Engineer: The target is a helix-turn-helix transcriptional regulator from Rhodospirillales, possibly just one domain of it: MQPQEVKAWRERHGWSQKEAAAALGIGKSTLESYERGYRSEDKRPVVVPKTIRLAMAALDMGVTDYKPPKMP

The starting design is an 89-residue minibinder: MKVKKYSKKEKEKIVEEFKNDMVEAADNEDPEGFSPPAIDIIFSAMFQLAGLEGFKKHVKKLIELAAEKNPEIGAIFLKEFKKYLEENQ

Predicted complex (target, then binder):
């Protein structure tokens, strides 16, 4: 999954990076690295895990965790 | 956000695809990549599409196949499965 695809996914939902990270249950810095394509500390390429890609697909279908978070 | 209306055939295909993709992930990825919140989101999708009994059937098979690829990942899925069932009676 390419960095620009992660950003496009977040923008389709109308989410900030903080909101998208909360929806996936990951840290904001982790989401930022997915959108950048590399880890800032060592410049290594970042691979979006399959489970994260599947969770993103599930969220696109309009499913959320069992009790979806309320977002401002 | 709402679950899109799907035919019975489409629902079965989607749930099977989630299961197969999770098994593939167990073959190709390290245990550290299996975030419990992400698993719960995927399980929620499978539950909404397949109902309680279909969810149990597919996830039990997922756990079995994932454990064959990596016992540690199978254990992660089993733990999340038990937790999900307790919370979603």
């Amino acid at each position: 999954m390419q960095p620009q695809e992660v950003k496009a996914w977040r923008e389709r939902h109308g989410w900030s990076q903080k909101e998208a990270a909360a929806a996936l249950g990951i840290g904001k810095s982790t989401l930022e690295s997915y959108e950048r394509g590399y880890r800032s500390e060592d410049k290594r390429p970042v691979v979006v895990p399959k489970t994260i890609r599947l969770a993103m697909a599930a969220l696109d279908m309009g499913v959320t965790d069992y009790k979806p978070p309320k977002m401002p | 956000m709402k679950v899109k209306k799907y035919s019975k055939k489409e629902k079965e295909k989607i749930v099977e695809e989630f299961k197969n993709d999770m098994v593939e992930a167990a073959d190709n990825e390290d245990p550290e990549g299996f975030s419990p919140p992400a698993i719960d989101i995927i399980f929620s999708a499978m539950f909404q599409l397949a109902g309680l009994e279909g969810f149990k059937k597919h996830v039990k098979k997922l756990i079995e196949l994932a454990a064959e690829k990596n016992p540690e990942i199978g254990a992660i899925f089993l733990k999340e499965f038990k937790k999900y069932l307790e919370e979603n009676q």

How does it sit on the target?

Analyst: Every structure and binding effect here is predicted by computation; none is measured in a laboratory. The binder's first two helices cover a largely nonpolar stretch of target helix. From the first, Ile14 meets the target's Met61, and Phe18 lies across its Leu54, Ala58 and Met61. From the second, Ile41 rests on the target's Leu24, Ala55 and Leu59, and Ile42 on its Thr51, Leu54 and Ala55. The loop between them reaches the target's Pro49, Lys50 and Thr51.

Engineer: Taking that as the parent sequence, what happens with the replacements Phe18Val and Leu49Tyr?

Analyst: The candidate ranks far worse, with no dependable bound structure. Both original residues lean on the target's Met61. Valine probably lacks the reach of the ring at 18, and tyrosine may crowd position 49, but their effects can't be separated.

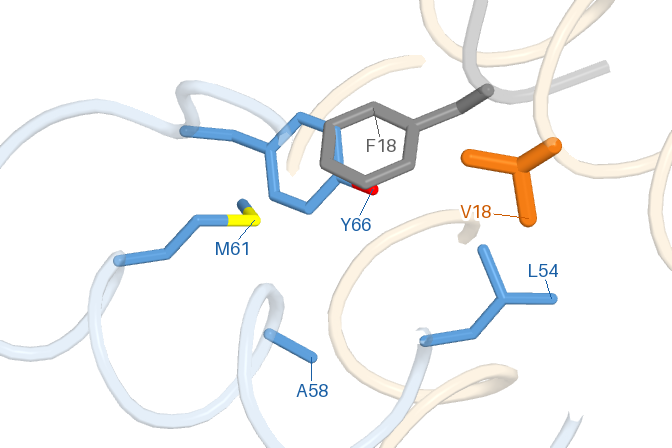
Phe18Val beside the target's Leu54, Ala58, Met61 and Tyr66, with the old side chain gray, the new one orange and the target's residues blue. Only one of the repeated predictions is pictured each time, with dashes for its possible hydrogen bonds; a bond that most other predictions lack is treated as absent in the text.

Engineer: What about Phe18Met with Glu24Gln, both in the first helix?

Analyst: Predicted binding is far weaker, and the placement is uncertain. Methionine stays nonpolar but gives up the flat ring, while neutral glutamine cannot reproduce Glu24's salt bridge to the target's Lys50. Either loss could matter.

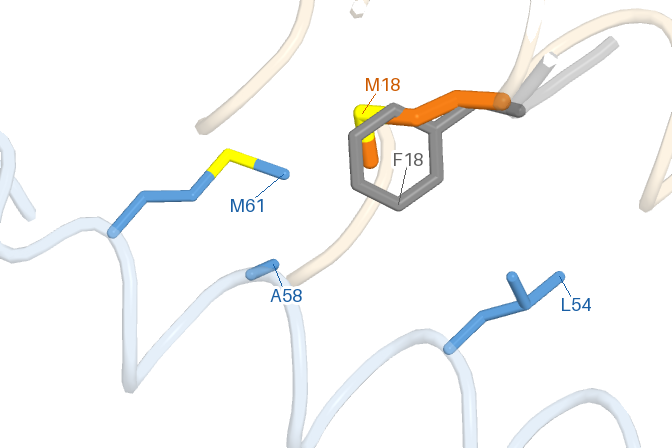
Phe18Met with the target's Leu54, Ala58 and Met61.

Engineer: And Phe34Val in the loop, with Ala45Arg in the second helix?

Analyst: That ranks far lower, and no reliable complex emerges. In the parent, Phe34 covers the target's Thr51, and Ala45 just brushes its Ala58 and Val63. Valine may leave a gap, while a long, charged arginine seems ill suited to those nonpolar neighbours.

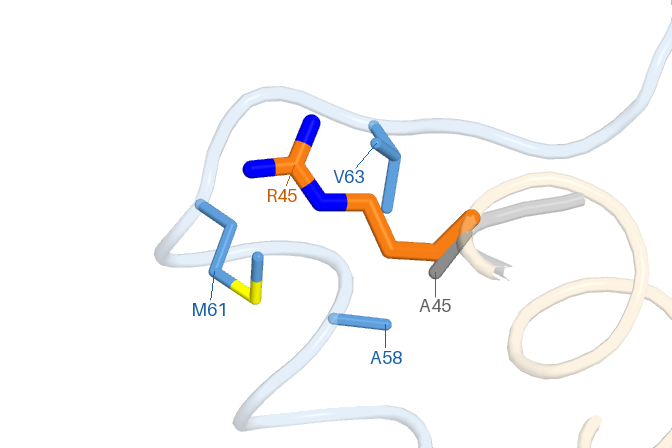
Ala45Arg overlaid on the parent's pose, near the target's Ala58, Met61 and Val63.

Engineer: How does Met22His with Ala45Gln fare?

Analyst: Far worse in the ranking, with the docking left unresolved. Met22 normally lies against the target's Leu54. Both replacements bring polar groups to a greasy surface, where they may shed water without finding hydrogen-bond partners.

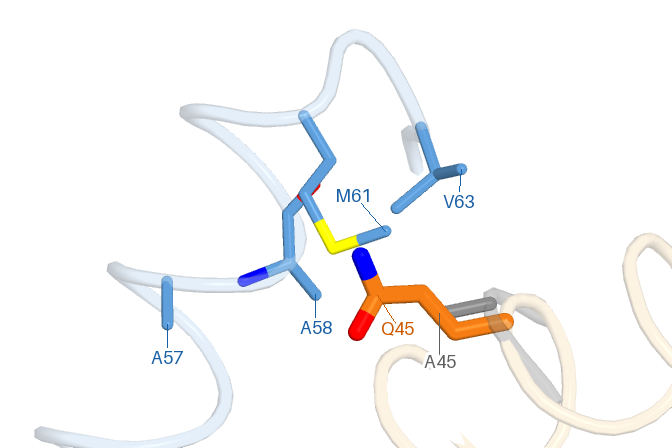
Ala45Gln superimposed on the parent's pose, with the target's Ala57, Ala58, Met61 and Val63.

Engineer: Suppose Phe18Met is paired with Lys2Leu, near the binder's N-terminus.

Analyst: The ranking is about level, so the parent stays. Met18 only grazes the target residues that the ring covered, while Leu2 settles on the target's Met61, which lysine hardly reached. These may offset each other. Methionine can be tolerated at 18, which casts suspicion on Glu24Gln in the earlier pairing without proving it responsible.

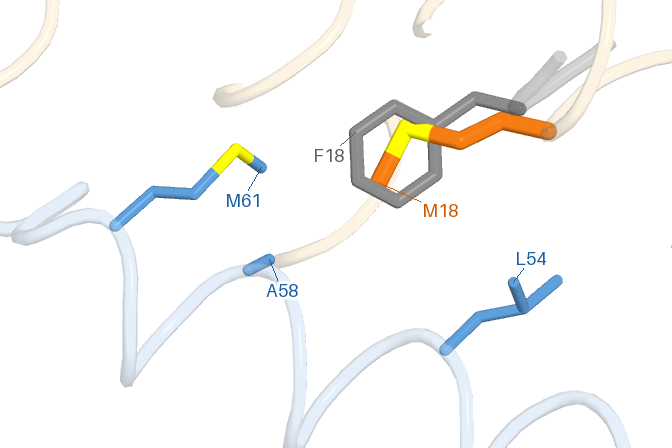
Phe18Met facing the target's Leu54, Ala58 and Met61.

Engineer: What do Gly33Gln in the loop and Lys83Ala in the fourth helix do?

Analyst: This candidate ranks better and becomes the parent sequence, carrying both replacements forward. Gln33 keeps glycine's backbone hydrogen bond to the target's Thr51 and adds a side chain that rests on its Pro49. That extra packing is a plausible reason. Position 83 has no lasting target contact either way, though alanine could help by favoring its helix.

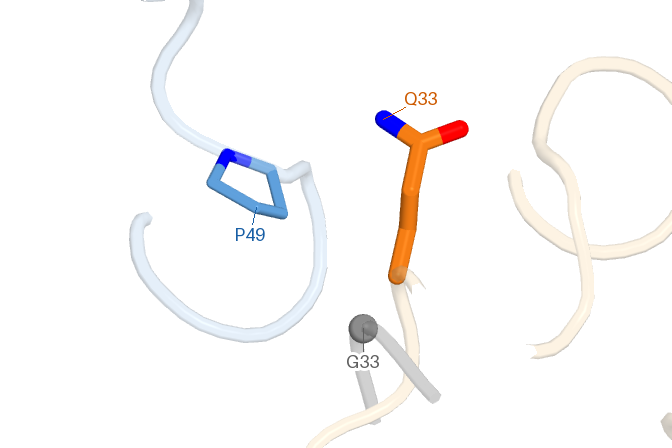
Gly33Gln next to the target's Pro49.

Engineer: On that parent, what comes of Phe18Met with Met22Leu?

Analyst: Predicted binding is essentially unchanged, and neither replacement is kept. Leu22 sits more firmly on the target's Leu54 than methionine does in this parent. Met18, however, only skims the target's Leu54 and Met61, and the binder's Glu29 stops packing against the target's Lys50. Gains and losses appear to cancel.

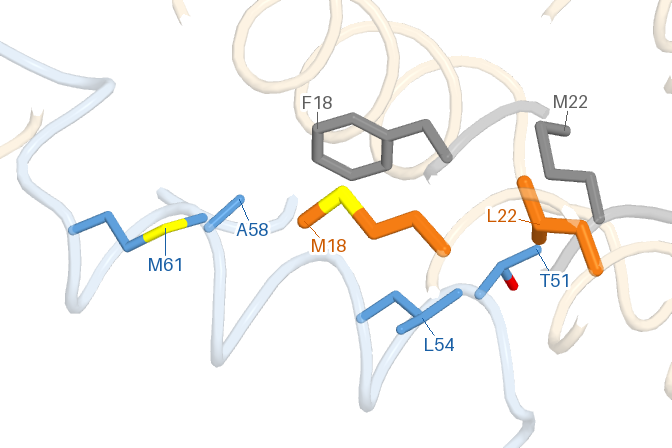
Phe18Met and Met22Leu with the target's Thr51, Leu54, Ala58 and Met61.

Engineer: How about Phe34Trp with Ala45Gly?

Analyst: It ranks far lower, without a trustworthy binding arrangement. Tryptophan may be too bulky for the place Phe34 occupies on the target's Thr51. Glycine removes the methyl group near the target's Ala58 and tends to loosen helices. Both candidates that alter 34 also alter 45, so the blame stays unassigned.

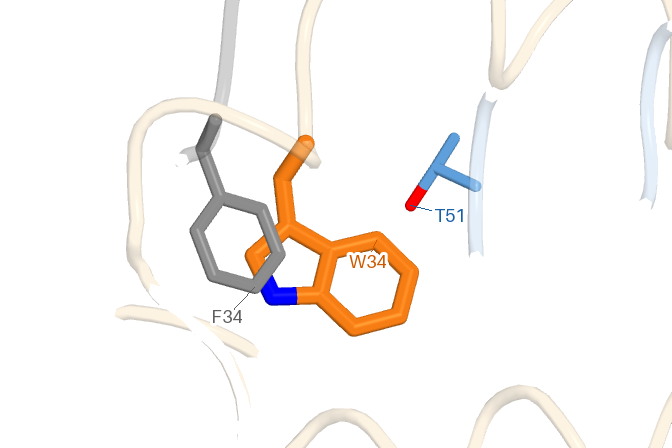
Phe34Trp beside the target's Thr51.

Engineer: And Asp21His in the first helix, with Leu49Glu in the second?

Analyst: Predicted binding is far weaker, and the binder shifts on the target. His21 keeps aspartate's packing on the target's Lys50 and Leu54 and adds a hydrogen bond to that lysine. Glu49 still meets the target's Met61, but now sets a charge against a nonpolar side chain. That mismatch, or losing a negative charge near the lysine, may outweigh the new bond.

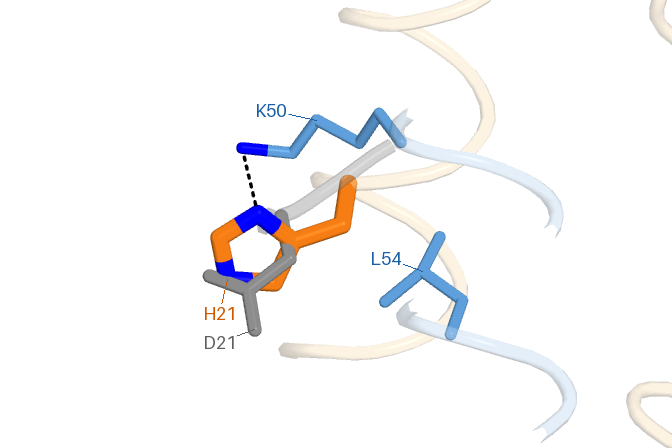
Asp21His with the target's Lys50 and Leu54.

Engineer: What is the effect of Val3Ile near the N-terminus and Ile42Val in the second helix?

Analyst: The candidate ranks higher, and both replacements pass into the new parent sequence. Ile3 lightly touches the target's Met61 and Val63, where valine had no stable contact. Val42, one carbon smaller, keeps the target's Leu54 and Ala55 but releases its Thr51, while the binder's Met22 now packs against Thr51 and Leu54. The binder's Phe18 loses the target's Ala58, and its Leu49 loses Met61. The helices may be seating more comfortably, though neither replacement can take the credit alone.

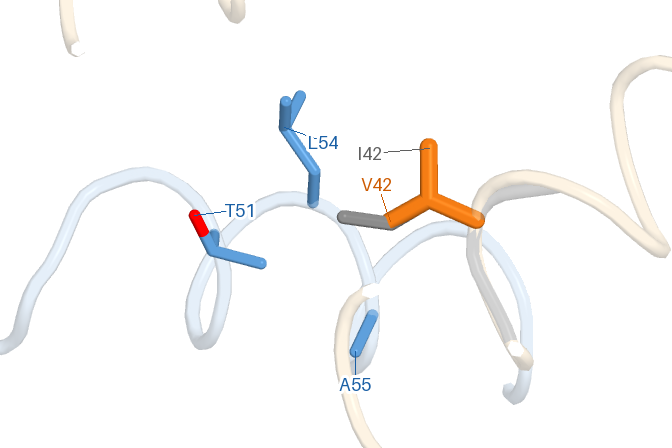
Ile42Val, with the old binder laid onto the new pose, near the target's Thr51, Leu54 and Ala55.

Engineer: From there, what does Phe18Met do alongside Pro36Asp?

Analyst: It ranks worse. Phe18's packing on the target's Leu54 and Met61 gives way to glancing contacts. Position 36, early in the second helix, holds no steady contact as either residue, but proline may help shape that turn. Since Met18 is tolerated in other pairings, the cost could come from Asp36 or from the lack of a compensating contact.

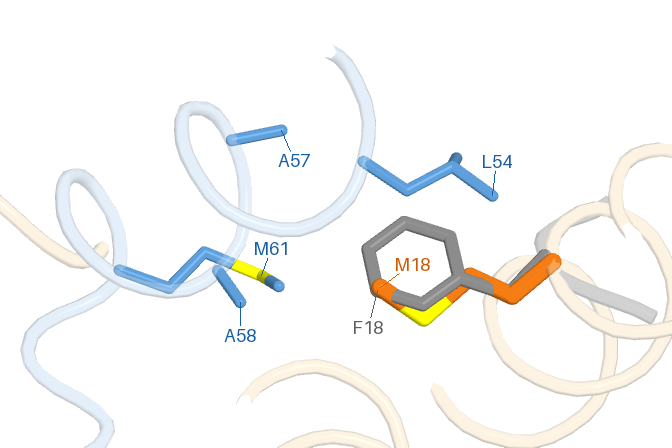
Phe18Met among the target's Leu54, Ala57, Ala58 and Met61.

Engineer: What about Met1Gln at the N-terminus, with Glu29Gln in the loop?

Analyst: Predicted binding is weaker. Gln1 gains only a faint touch on the target's Met61 and Gly62. Gln29 retains glutamate's contact with the target's Pro49 and its hydrogen bond to the Lys50 backbone, and adds packing on Lys50 and hydrogen bonds to Thr51. The binder's Glu24 regains its salt bridge, although Ala38 comes off the target's Thr51. These mostly richer contacts don't explain the drop; removing negative charge near the lysine is one possibility.

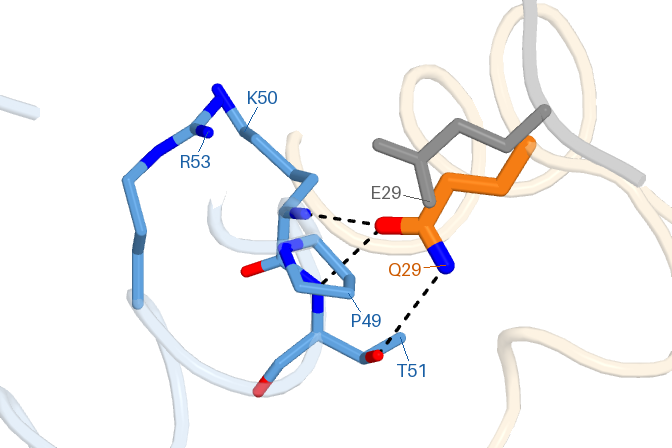
Glu29Gln with the target's Pro49, Lys50, Thr51 and Arg53.

Engineer: How do Ile3Leu and Ala38Phe, in the second helix, compare with the parent?

Analyst: Together they rank far lower. Leu3 makes firmer contact with the target's Met61, and Phe38 extends beyond alanine's contact with the target's Thr51 to reach Leu54. But the binder's Met22 loses that threonine, and its Val42 loses the target's Leu54 and Ala55. The ring seems to act as a wedge, gaining contact at its neighbours' expense.

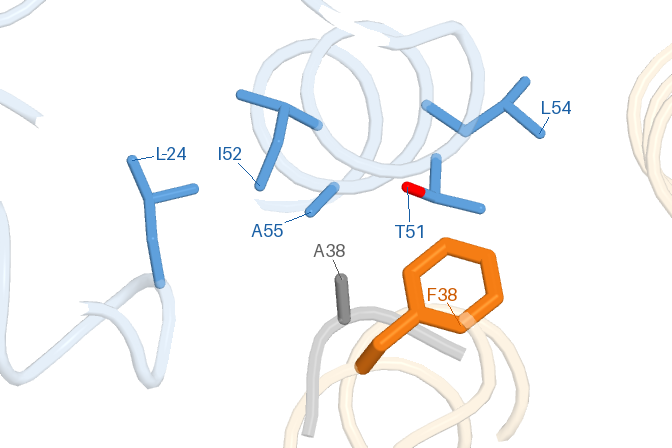
Ala38Phe near the target's Leu24, Thr51, Ile52, Leu54 and Ala55.

Engineer: And Glu87Arg with Asn88Glu, at the end of the fourth helix?

Analyst: The ranking hardly moves, so the parent is retained. The original residues only brush the target's tail around Lys67 and Pro68. Arg87 grazes the target's Pro69, and Glu88 finds no steady partner. With a few contacts traded elsewhere, this edge appears to contribute little.

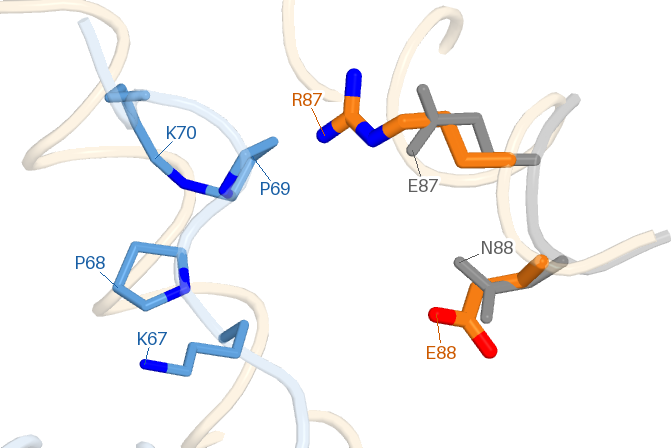
Glu87Arg and Asn88Glu by the target's Lys67, Pro68, Pro69 and Lys70.

Engineer: What happens with Phe18Tyr and Ile39Val?

Analyst: Predicted binding stays about the same, and the parent stands. Tyrosine preserves the ring's packing on the target's Leu54 and Met61 and adds hydrogen bonds to the backbone at Leu54 and Ala58. Position 39 remains marginal to the target's Thr51, and the binder's Val42 loses the target's Ala55. The new bonds may only repay the cost of taking a hydroxyl out of water.

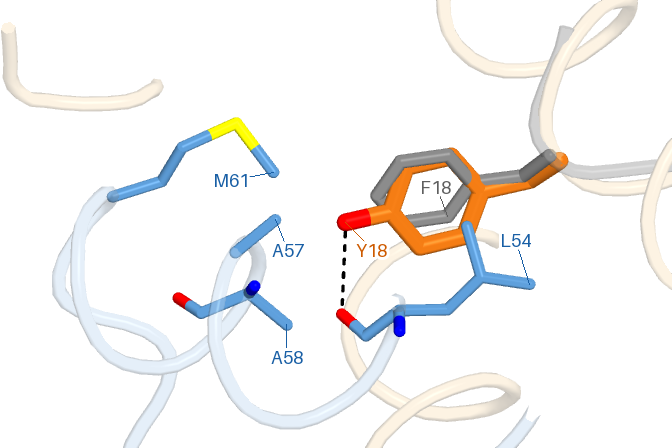
Phe18Tyr with the target's Leu54, Ala57, Ala58 and Met61.

Engineer: What about Ile14Ala in the first helix, with Ala38Pro?

Analyst: That candidate ranks far worse and has no well-defined place on the target. Alanine probably cannot reach the target's Met61 as Ile14 does. Proline's ring may crowd the target's Thr51 or distort the helix, especially following the binder's Pro36 and Pro37.

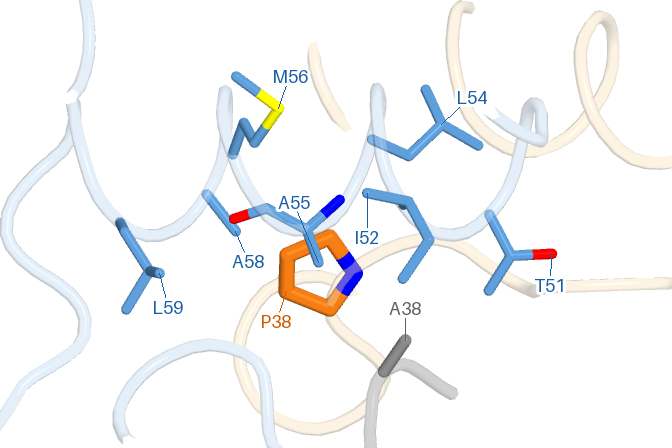
Ala38Pro placed on the parent's pose, with target residues including Thr51, Ile52, Leu54 and Ala55.

Engineer: How does Ala45Ile with Gln48Glu do, both in the second helix?

Analyst: It ranks lower. Ile45 turns alanine's light touches into packing on the target's Ala58 and Val63, but the binder's Val42 loses the target's Ala55. Gln48 only skims the target's Val63, whereas Glu48 hydrogen-bonds to its Thr64 and comes close to its negatively charged Asp65. Charge repulsion, extra bulk at 45, or both may be responsible.

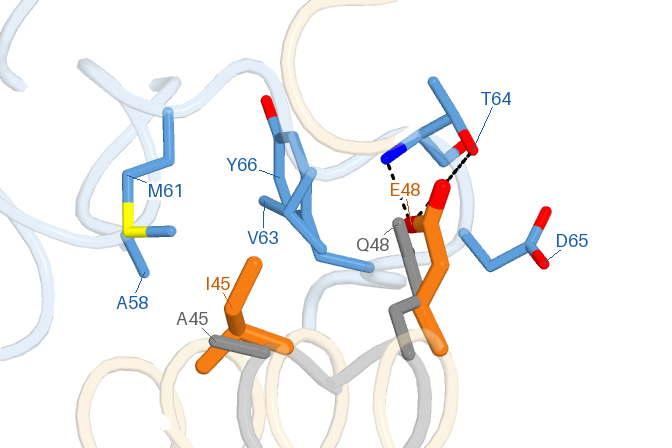
Ala45Ile and Gln48Glu with target residues including Ala58, Val63, Thr64 and Asp65.

Engineer: And Ala38Tyr with Gln48His?

Analyst: Predicted binding is far weaker, and the complex can't be modelled with confidence. Gln48 has little contact to lose, though histidine could bring its own misfit. Tyrosine puts a large ring where alanine fits against the target's Thr51, so crowding is a likely cause, as with phenylalanine.

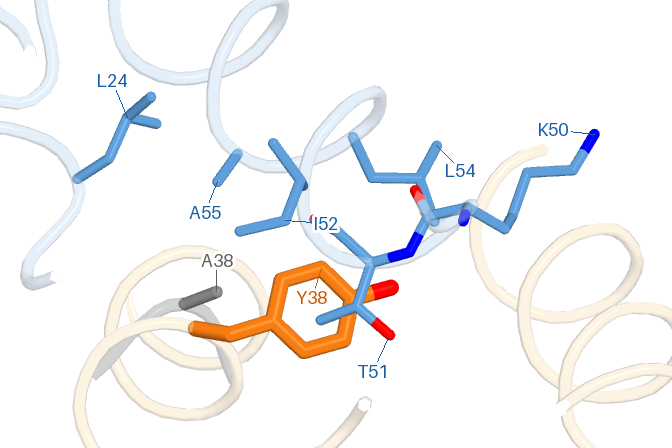
Ala38Tyr overlaid on the parent's pose, with target residues including Leu24, Thr51, Leu54 and Ala55.

Engineer: Which design comes out best overall?

Analyst: The one carrying Val3Ile, Gly33Gln, Ile42Val and Lys83Ala. It ranks far better than the start and has a confidently predicted interface. Its sequence is: MKIKKYSKKEKEKIVEEFKNDMVEAADNEDPEQFSPPAIDIVFSAMFQLAGLEGFKKHVKKLIELAAEKNPEIGAIFLKEFKAYLEENQ

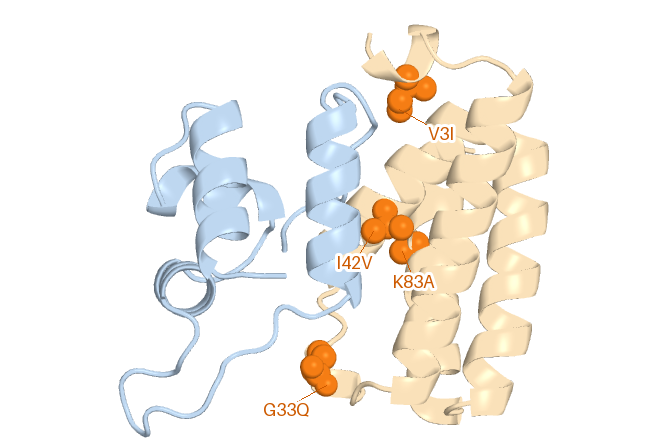
The whole final complex, with the target pale blue, the binder pale orange and the side chains that differ from the start as orange spheres.

Engineer: So what does this target want from a binder?

Analyst: The predictions favor closely fitted, nonpolar cover from the target's Thr51 to Met61. The binder's Tyr6 and Ile14 meet Met61, and an aromatic ring at 18 spans Leu54 and Met61, with methionine sometimes tolerated. Medium nonpolar side chains suit binder positions 22, 41 and 42: Met22 on the target's Thr51 and Leu54, Ile41 on its Leu24, Ala55, Leu59 and Tyr66, and Val42 on its Leu54 and Ala55.

Around the target's Pro49, Lys50 and Thr51, they favor the binder's Gln33 and Phe34, with its acidic residues at 21, 24 and 29 left in place. Binder positions 38 and 45 fare best as alanine.

The things to avoid appear to be rings at 38, markedly shorter side chains at 14 and 18, charges against the nonpolar patch, and an acid near the target's Asp65. Because the replacements come in pairs, each preference is an inference. Added contacts or hydrogen bonds alone don't ensure stronger predicted binding, especially when neighbouring residues lose their fit.